Nanobody design against the flagellar protein FlaF

The target was FlaF, a flagellar biosynthesis regulatory protein from Hyphomicrobiales bacteria. Its site was a largely helical surface with hydrophobic side chains bordered by charged residues and loops. Everything said here about structures and binding came from computed predictions, not measurements.

Target sequence: MRSAAQAYKNVSRQTSSPRELEASLLLQAAARLQAVQENWDSDNGARAKLDDALLYNRKLWSVFVGDMADASHPMPRELRQNFLNIGLFVMNHTVTVMSNPQPERLGSLININREIAAGLLGRA

Starting nanobody: EVKLVESGGGLVQPGGSLRLSCAASGSISRFLYVGWYRQTPGKQRDLVADIDIFDSTYYGDSVKGRFTISRDNTKNTVYLQMNSLKPEDTAVYYCYGSSLMGREYWGQGTQVTVSS

The two are predicted to dock like this:
Amino acid sequence: MRSAAQAYKNVSRQTSSPRELEASLLLQAAARLQAVQENWDSDNGARAKLDDALLYNRKLWSVFVGDMADASHPMPRELRQNFLNIGLFVMNHTVTVMSNPQPERLGSLININREIAAGLLGRA
Amino acid sequence: EVKLVESGGGLVQPGGSLRLSCAASGSISRFLYVGWYRQTPGKQRDLVADIDIFDSTYYGDSVKGRFTISRDNTKNTVYLQMNSLKPEDTAVYYCYGSSLMGREYWGQGTQVTVSS
């Protein structure tokens, strides 16, 4: 059975816009976190899957933060600052969840990724 | 600022193999996608293969099963192993990297010619 993360991977790579590809990565990360949240008590090795999903999402956000910290990036400064602020929250919250795992603590990370993906796709 | 430099192109007979390398002046782990496009004269660049930040790969239909993309983050290098080469693979191959909001980085290109 194909996971939700892999379903987003199946978007046509050659015809997708850059924004669609970027949104796909965010949605794949959110889907990994949601799968951990939904299977919290029923999955042997759930802690390892949680850590993997959190680090997967953190890696994506570290790239976003690096791009947005570059003052030569063509994005308006206000939008770059918003990404940096969100990235700081994601980094700090990831540590919090890894230190004290609870399924409801994943919700903010999942929602952030979905909201940013929607913004990239123009679904204000 | 990241610069991409390709190498490994050349002349090869049909059925032969080549391995392209793309060396980055900065960290390639910062790209959301990195890979290869190719272009024949008078045509747009076509995506040959790429690998995303999570190591998931994509291959164009004409190269599936013959080409393999890989990367080595410690060497800041992306590779394209091209096997079973055909004359229609003749093109300039460009290394490509992308990051958030469609920011793109391109190499200078390396010529691959498949001819008897």
């Amino acid at each position: 059975m194909r996971s939700a993360a892999q379903a987003y991977k199946n978007v046509s790579r050659q015809t997708s816009s850059p924004r669609e590809l970027e949104a796909s990565l965010l949605l794949q990360a959110a889907a990994r976190l949601q799968a951990v949240q939904e299977n919290w008590d029923s999955d042997n090795g759930a802690r390892a899957k949680l850590d993997d999903a959190l680090l997967y999402n953190r890696k994506l956000w570290s790239v976003f933060v690096g791009d947005m910290a570059d003052a030569s990036h063509p994005m308006p400064r206000e939008l770059r600052q918003n990404f940096l602020n969100i990235g700081l929250f994601v980094m700090n919250h990831t540590v919090t969840v890894m230190s004290n795992p609870q399924p409801e603590r994943l919700g903010s990370l999942i929602n952030i990724n979905r909201e940013i993906a929607a913004g990239l796709l123009g679904r204000a | 600022e990241v610069k991409l430099v390709e190498s490994g192109g050349g002349l090869v007979q049909p059925g032969g193999s080549l391995r392209l390398s793309c060396a980055a002046s900065g960290s390639i782990s910062r790209f959301l996608y990195v890979g290869w496009y190719r272009q024949t004269p008078g045509k747009q660049r076509d995506l040959v293969a790429d690998i995303d930040i999570f190591d998931s790969t994509y291959y164009g239909d004409s190269v599936k099963g013959r080409f393999t993309i890989s990367r080595d983050n410690t060497k800041n290098t992306v590779y394209l192993q091209m096997n079973s080469l055909k004359p229609e693979d003749t093109a300039v191959y460009y290394c490509y990297g992308s990051s958030l909001m469609g920011r793109e980085y391109w190499g200078q290109g390396t010529q691959v010619t498949v001819s008897s």

Numbering is sequential along each chain, with no antibody scheme. In the starting model, the binder's CDR1 and CDR2 covered target Leu25, Val63 and their neighbors, while CDR3 reached target Glu22, Phe64, Met68 and the loop around His73. Each candidate was built on the baseline, the best design so far, and its swaps were kept only if it did better. All swaps were in the binder.

The first candidate combined Ile53 to Leu with Met101 to Tyr and was predicted to outperform the starting design. Tyr101 kept methionine's contacts with target Arg19, Met75 and Leu120 and its backbone hydrogen bond to Glu22, and also reached Met68, His73 and Phe83. Leu53 gained target Leu60 but gave up Leu25 and a backbone hydrogen bond to Lys59. The broad ring may have filled its hydrophobic patch better, though neither swap was tested alone. Both entered the baseline.

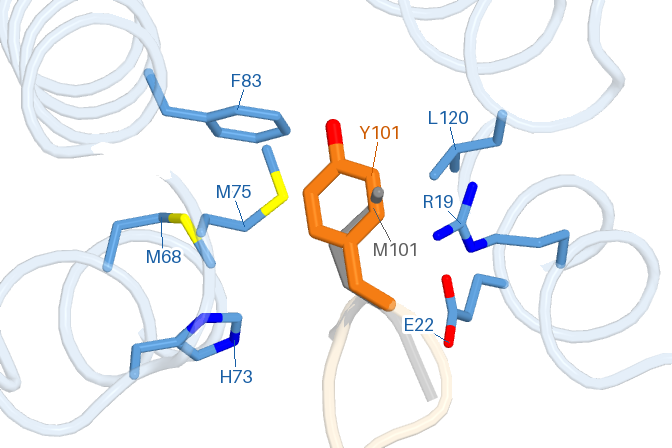
Met101 to Tyr near target Arg19, Met68, His73, Met75, Phe83 and Leu120, with the old side chain gray, the new one orange and target residues blue. Each close-up shows one of several predicted models, with close polar atoms joined by dashes; the description keeps to bonds found in a majority of the models.

Phe54 to Ser with Arg103 to Thr likely disfavored complex formation strongly, and no reliable complex was modelled. In CDR2, Phe54 had rested against target Leu25, Tyr56, Lys59 and Leu60. In CDR3, Arg103 had formed a salt bridge with target Asp70 and a hydrogen bond with Ser72. Small polar residues could presumably replace neither the ring's surface nor the arginine's reach and charge.

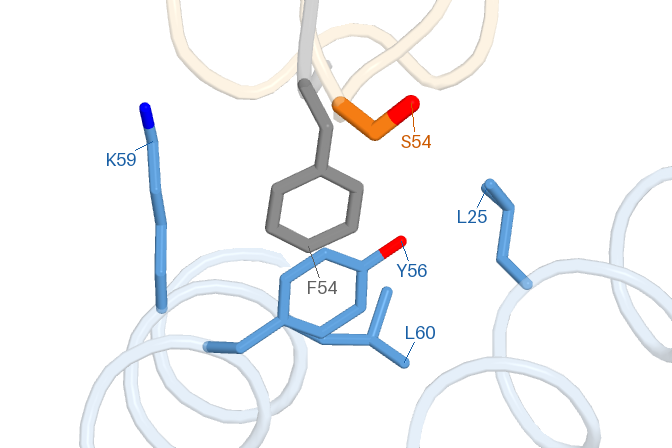
Phe54 to Ser, laid onto the earlier pose, with target Leu25, Tyr56, Lys59 and Leu60.

With Leu53 to Glu and Tyr96 to Trp, the binder was expected to bind far less tightly. Its placement became uncertain. Leu53 had lain against target Lys59, Leu60 and Val63, where a carboxylate might be costly to bury despite the nearby lysine. Tyr96 had only grazed target Arg13, so the contacts said little about the tryptophan's part.

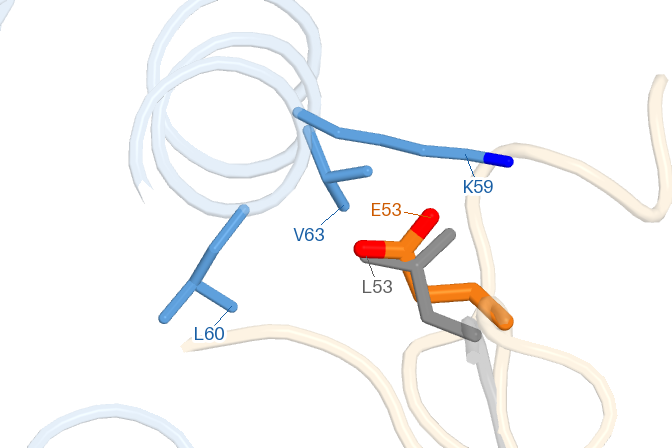
Leu53 to Glu beside target Lys59, Leu60 and Val63.

Changing Ser29 to Leu and Leu100 to Lys left a much weaker predicted binder, without a dependable docking position. Ser29 had been peripheral, just brushing target Val63. Leu100 had nestled among target Phe64, Met68, Phe83 and Leu120, with backbone hydrogen bonds to Asp67 and His73. Putting a charge into that oily pocket was the likelier problem.

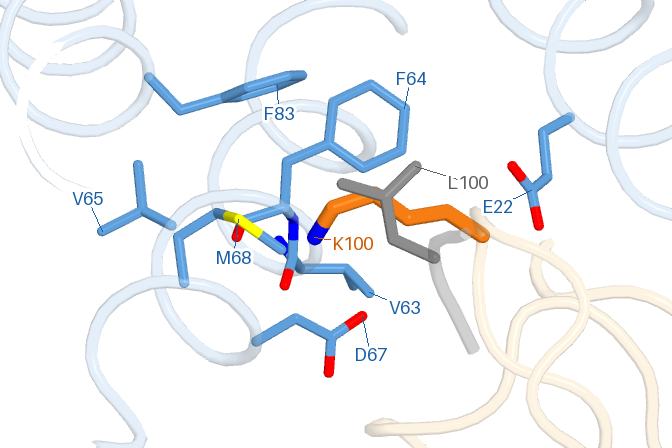
Leu100 to Lys, laid onto the earlier pose, near target Glu22, Phe64, Asp67, Met68 and Phe83.

Against Leu32 to Met plus Leu53 to Thr, the baseline was predicted to be the better binder by a wide margin. The candidate found no convincing fit. Leu32 in CDR1 had covered target Leu25, Val63 and Phe64, adjoining the surface under Leu53. Methionine is more flexible than leucine, and threonine is shorter and more polar, so either could have loosened this hydrophobic cover.

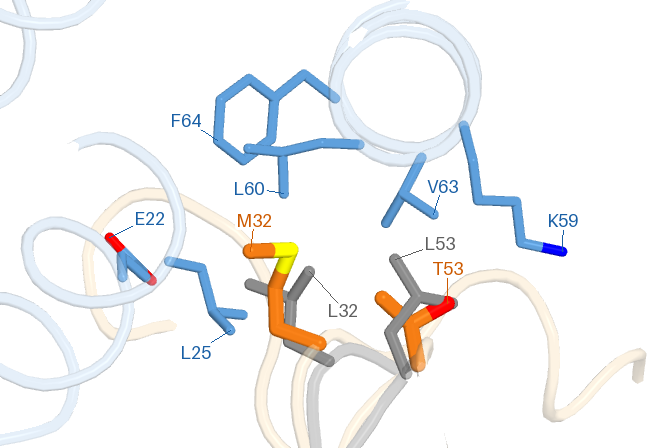
Leu32 to Met and Leu53 to Thr with target Leu25, Lys59, Leu60, Val63 and Phe64.

Phe54 to Leu with Leu100 to Pro likely disfavored complex formation. Leu54 retained only target Tyr56. Pro100 touched target Val63, Phe64 and Asp67 but no longer reached Met68, Phe83 or Leu120, and the backbone hydrogen bonds disappeared, as might be expected of a rigid residue with no amide hydrogen. Binder Arg103 also moved from target Asp70 to Asp67. Both replacements were nonpolar, suggesting that size and shape mattered too.

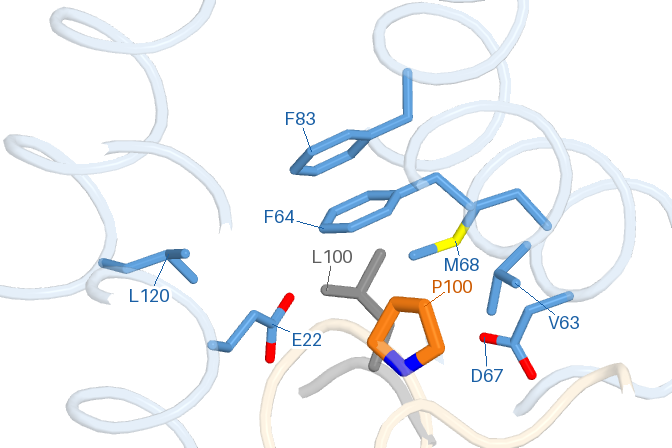
Leu100 to Pro near target Val63, Phe64, Asp67, Met68, Phe83 and Leu120.

With Phe54 to Arg and Leu100 to Phe, the binder was expected to bind less tightly. Phe100 preserved most of leucine's contacts, including the backbone hydrogen bonds. Arg54 stayed against target Tyr56 and formed a salt bridge with target Asp52, but it lost Leu25, Lys59 and Leu60 and came near the like charge of target Arg32. That pointed to position 54 as the probable cause, without isolating it.

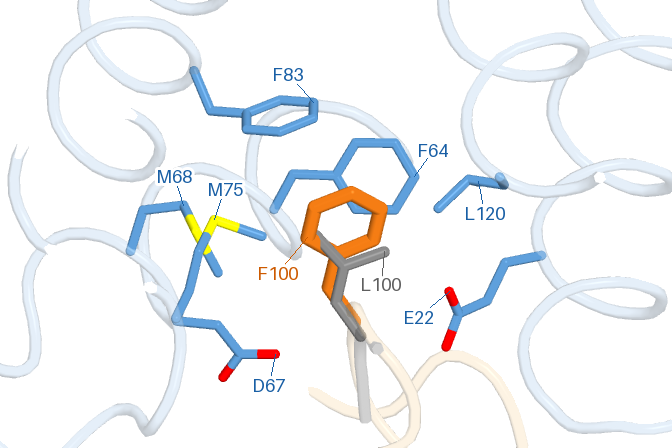
Leu100 to Phe among target Phe64, Asp67, Met68, Phe83 and Leu120.

The single swap Arg103 to Asn made for a far weaker predicted binder, and the complex could not be modelled with confidence. Besides bonding to target Asp70 and Ser72, the arginine had lain along His73 and Pro74. Asparagine can form hydrogen bonds but is short and neutral, so this acidic edge appeared to need length, positive charge or both. Losing the arginine might alone have explained the earlier result with Thr103.

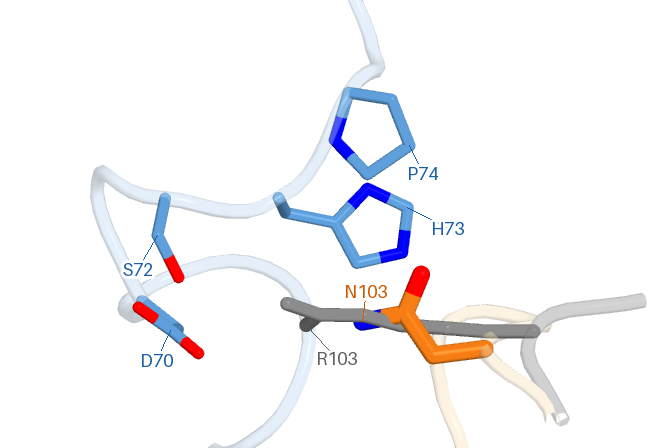
Arg103 to Asn, laid onto the earlier pose, with target Asp70, Ser72, His73 and Pro74.

When Asp52 to Phe was paired with Leu100 to Asp, the baseline remained much the better predicted binder. No trustworthy arrangement emerged. Binder Asp52 had only skimmed target Leu25, leaving the effect of a ring there unclear. Asp100 would have brought a negative charge into the hydrophobic pocket and close to target Glu22 and Asp67, plausibly adding repulsion to the cost of burial.

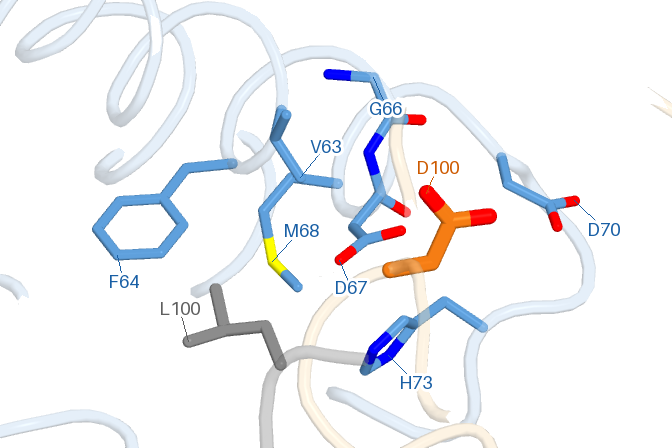
Leu100 to Asp, laid onto the earlier pose, near target Phe64, Asp67, Met68, Asp70 and His73.

Phe54 to Ile together with Tyr101 to Glu likely hindered complex formation severely, leaving the binding mode unresolved. The candidate removed aromatic rings from separate patches, one at target Tyr56 and Leu60, the other at Met75, Phe83 and Leu120. Isoleucine offered less surface than phenylalanine, and glutamate seemed ill suited to a mostly nonpolar neighborhood, even with target Arg19 at its rim.

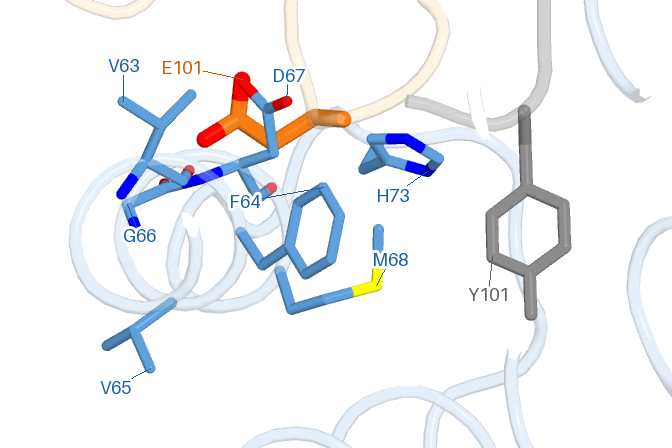
Tyr101 to Glu, laid onto the earlier pose, near target Phe64, Asp67, Met68 and His73.

With Arg30 to Phe and Tyr33 to Phe, binding was expected to be much less tight, and the nanobody had no well-defined position. Arg30 had made a salt bridge with target Asp67. Tyr33 had touched target Leu21 and Leu25 and hydrogen-bonded to the Leu21 backbone. Both CDR1 swaps removed polar groups, but the result could not separate those losses from a poor fit of the new ring at position 30.

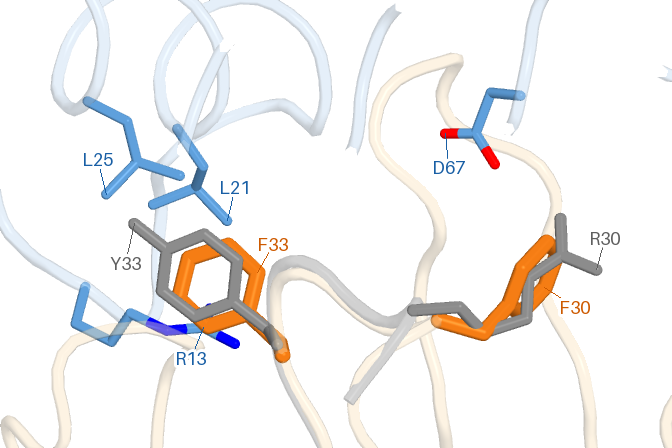
Arg30 to Phe and Tyr33 to Phe, laid onto the earlier pose, with target Arg13, Leu21, Leu25 and Asp67.

Swapping Leu53 to Ala and Tyr58 to Ser left a weaker predicted binder. Ala53 made a backbone hydrogen bond to target Lys59 but fell short of Leu60 and Val63. Ser58 still touched target Arg13 but lost tyrosine's contact and hydrogen bond with Gln14. Binder Phe54 also slipped off target Leu25, and binder Arg103 lost its salt bridge to Asp70, suggesting that trimming CDR2 unsettled the wider interface.

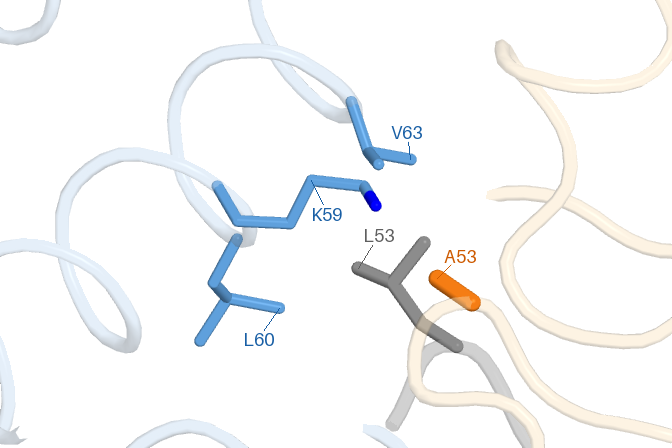
Leu53 to Ala beside target Lys59, Leu60 and Val63.

Faced with Phe54 to Met and Arg103 to Ser, the baseline was predicted to bind far better. The candidate gave no credible complex. Methionine lacked the flat ring that had lain against target Leu25, Tyr56 and Leu60, and serine could not form a salt bridge with Asp70. Since replacing Arg103 had already been damaging by itself, this revealed little about methionine.

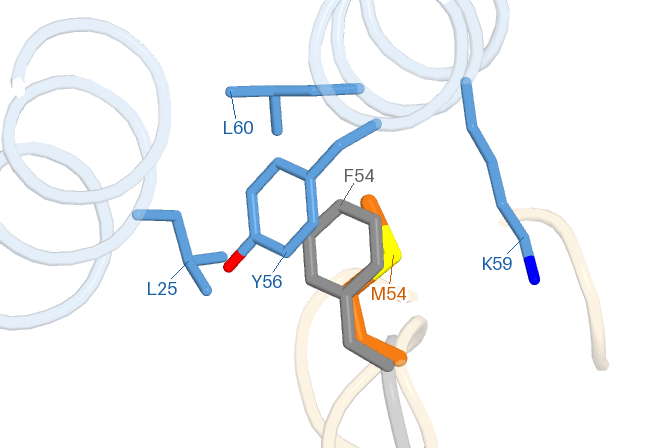
Phe54 to Met with target Leu25, Tyr56, Lys59 and Leu60.

Ser99 to Lys likely favored complex formation. Like the serine, the lysine made only glancing contact with target Glu22 and Asp67, so direct contacts did not explain the gain, although a positive charge near these acids may have helped. Binder Arg103 gained a salt bridge to target Asp67 and a hydrogen bond to His73. Meanwhile, binder Arg30 and the Leu100 backbone lost their bonds to Asp67, and binder Leu32 left target Val63. Lys99 joined the baseline.

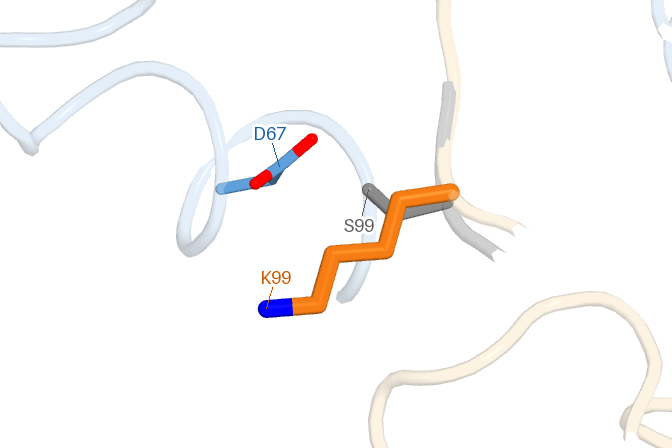
Ser99 to Lys beside target Asp67.

With Arg30 to His and Val34 to Met, the binder was expected to bind more tightly. Arg30 by then only brushed the target, whereas the compact His30 settled against target Gly66 and Asp67. Neither valine nor methionine at position 34 touched the target consistently, so any effect there was presumably indirect. Binder Glu1 also gained a hydrogen bond to target Ser72. Both swaps were carried forward, their separate contributions unknown.

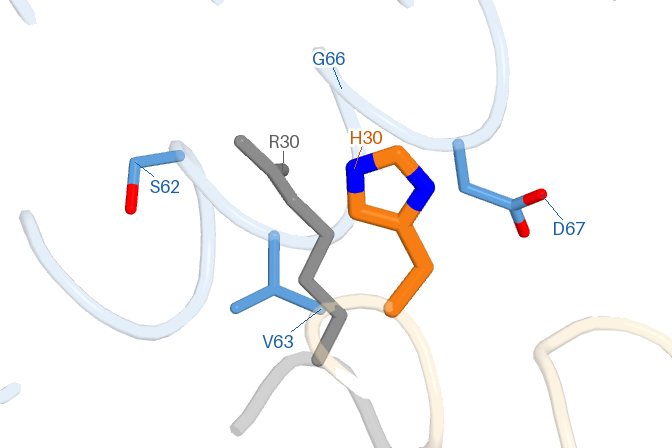
Arg30 to His near target Ser62, Val63, Gly66 and Asp67.

The lone swap Leu32 to Gly left a much weaker predicted binder with no settled placement. Leu32 had been in contact with target Glu22, Leu25 and Phe64. Glycine probably opened a gap there and made CDR1 more flexible. Together with the earlier methionine candidate, this suggested a need for a well-fitting hydrophobic side chain.

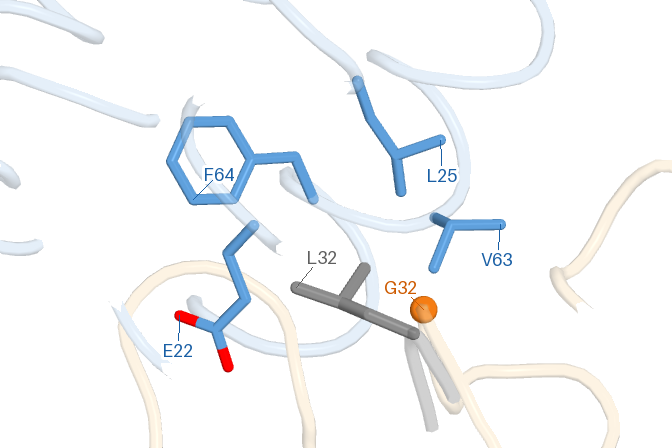
Leu32 to Gly with target Glu22, Leu25, Val63 and Phe64.

With His30 to Arg and Leu53 to Ile, the baseline was predicted to be roughly matched as a binder. Arg30 kept target Gly66 but lost Asp67, and binder Glu1 lost its hydrogen bond to target Ser72. Ile53 held target Leu60 and Val63, trading Leu25 for a backbone hydrogen bond to Lys59. These returns to the starting residues were either both minor or offset each other, and the baseline stayed.

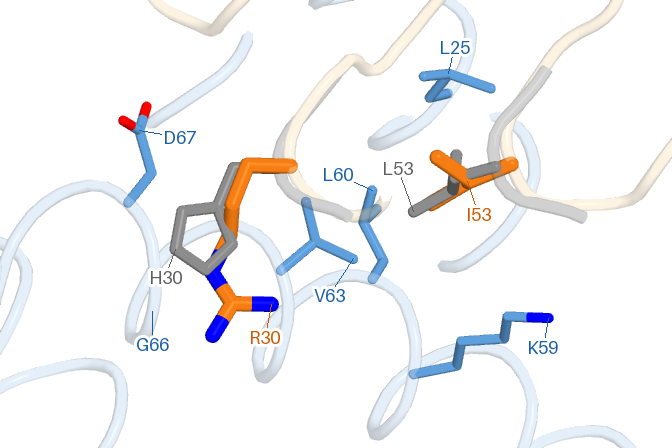
Leu53 to Ile and His30 to Arg with target Leu25, Lys59, Leu60, Val63, Gly66 and Asp67.

The best design overall carried Arg30 to His, Val34 to Met, Ile53 to Leu, Ser99 to Lys and Met101 to Tyr. It was predicted to bind far better than the start, with a confidently modelled interface.

Final nanobody: EVKLVESGGGLVQPGGSLRLSCAASGSISHFLYMGWYRQTPGKQRDLVADIDLFDSTYYGDSVKGRFTISRDNTKNTVYLQMNSLKPEDTAVYYCYGSKLYGREYWGQGTQVTVSS

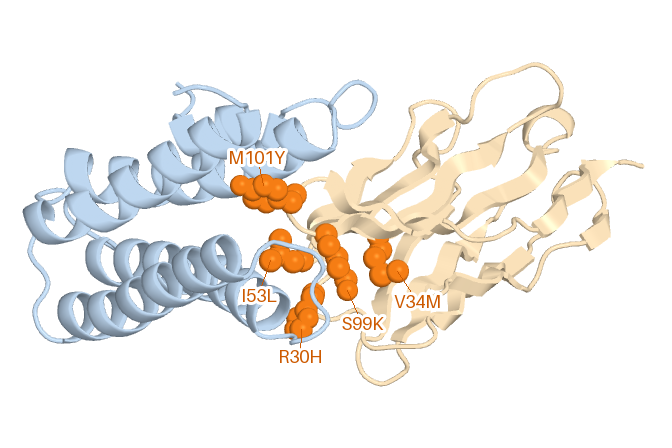
The whole final complex, with the target pale blue, the binder pale orange and side chains that differ from the start as orange spheres.

The predictions favored a binder that covered FlaF's hydrophobic patches closely. Around target Leu25, Tyr56, Leu60, Val63 and Phe64, that meant leucine at binder position 32, leucine or isoleucine at 53 and phenylalanine at 54. Around target Met68, Met75, Phe83 and Leu120, it meant leucine at 100 and tyrosine at 101, with the backbone of binder residues 101 and 102 hydrogen-bonding to target Glu22.

At the acidic edge around target Asp67 and Asp70, the predictions favored arginine at binder position 103 and lysine at 99, while position 30 accepted histidine or arginine. The final model also retained binder Tyr33 against target Leu21 and Leu25, and binder Asp50 and Tyr58 against the target's Arg13 and Gln14 loop.

The clearest things to avoid, each predicted from a single swap, were stripping the side chain from position 32 and putting a short neutral residue at 103. Paired swaps also argued, less directly, against charges at 53, 100 or 101, proline at 100, small residues at 53 and loss of the ring at 54.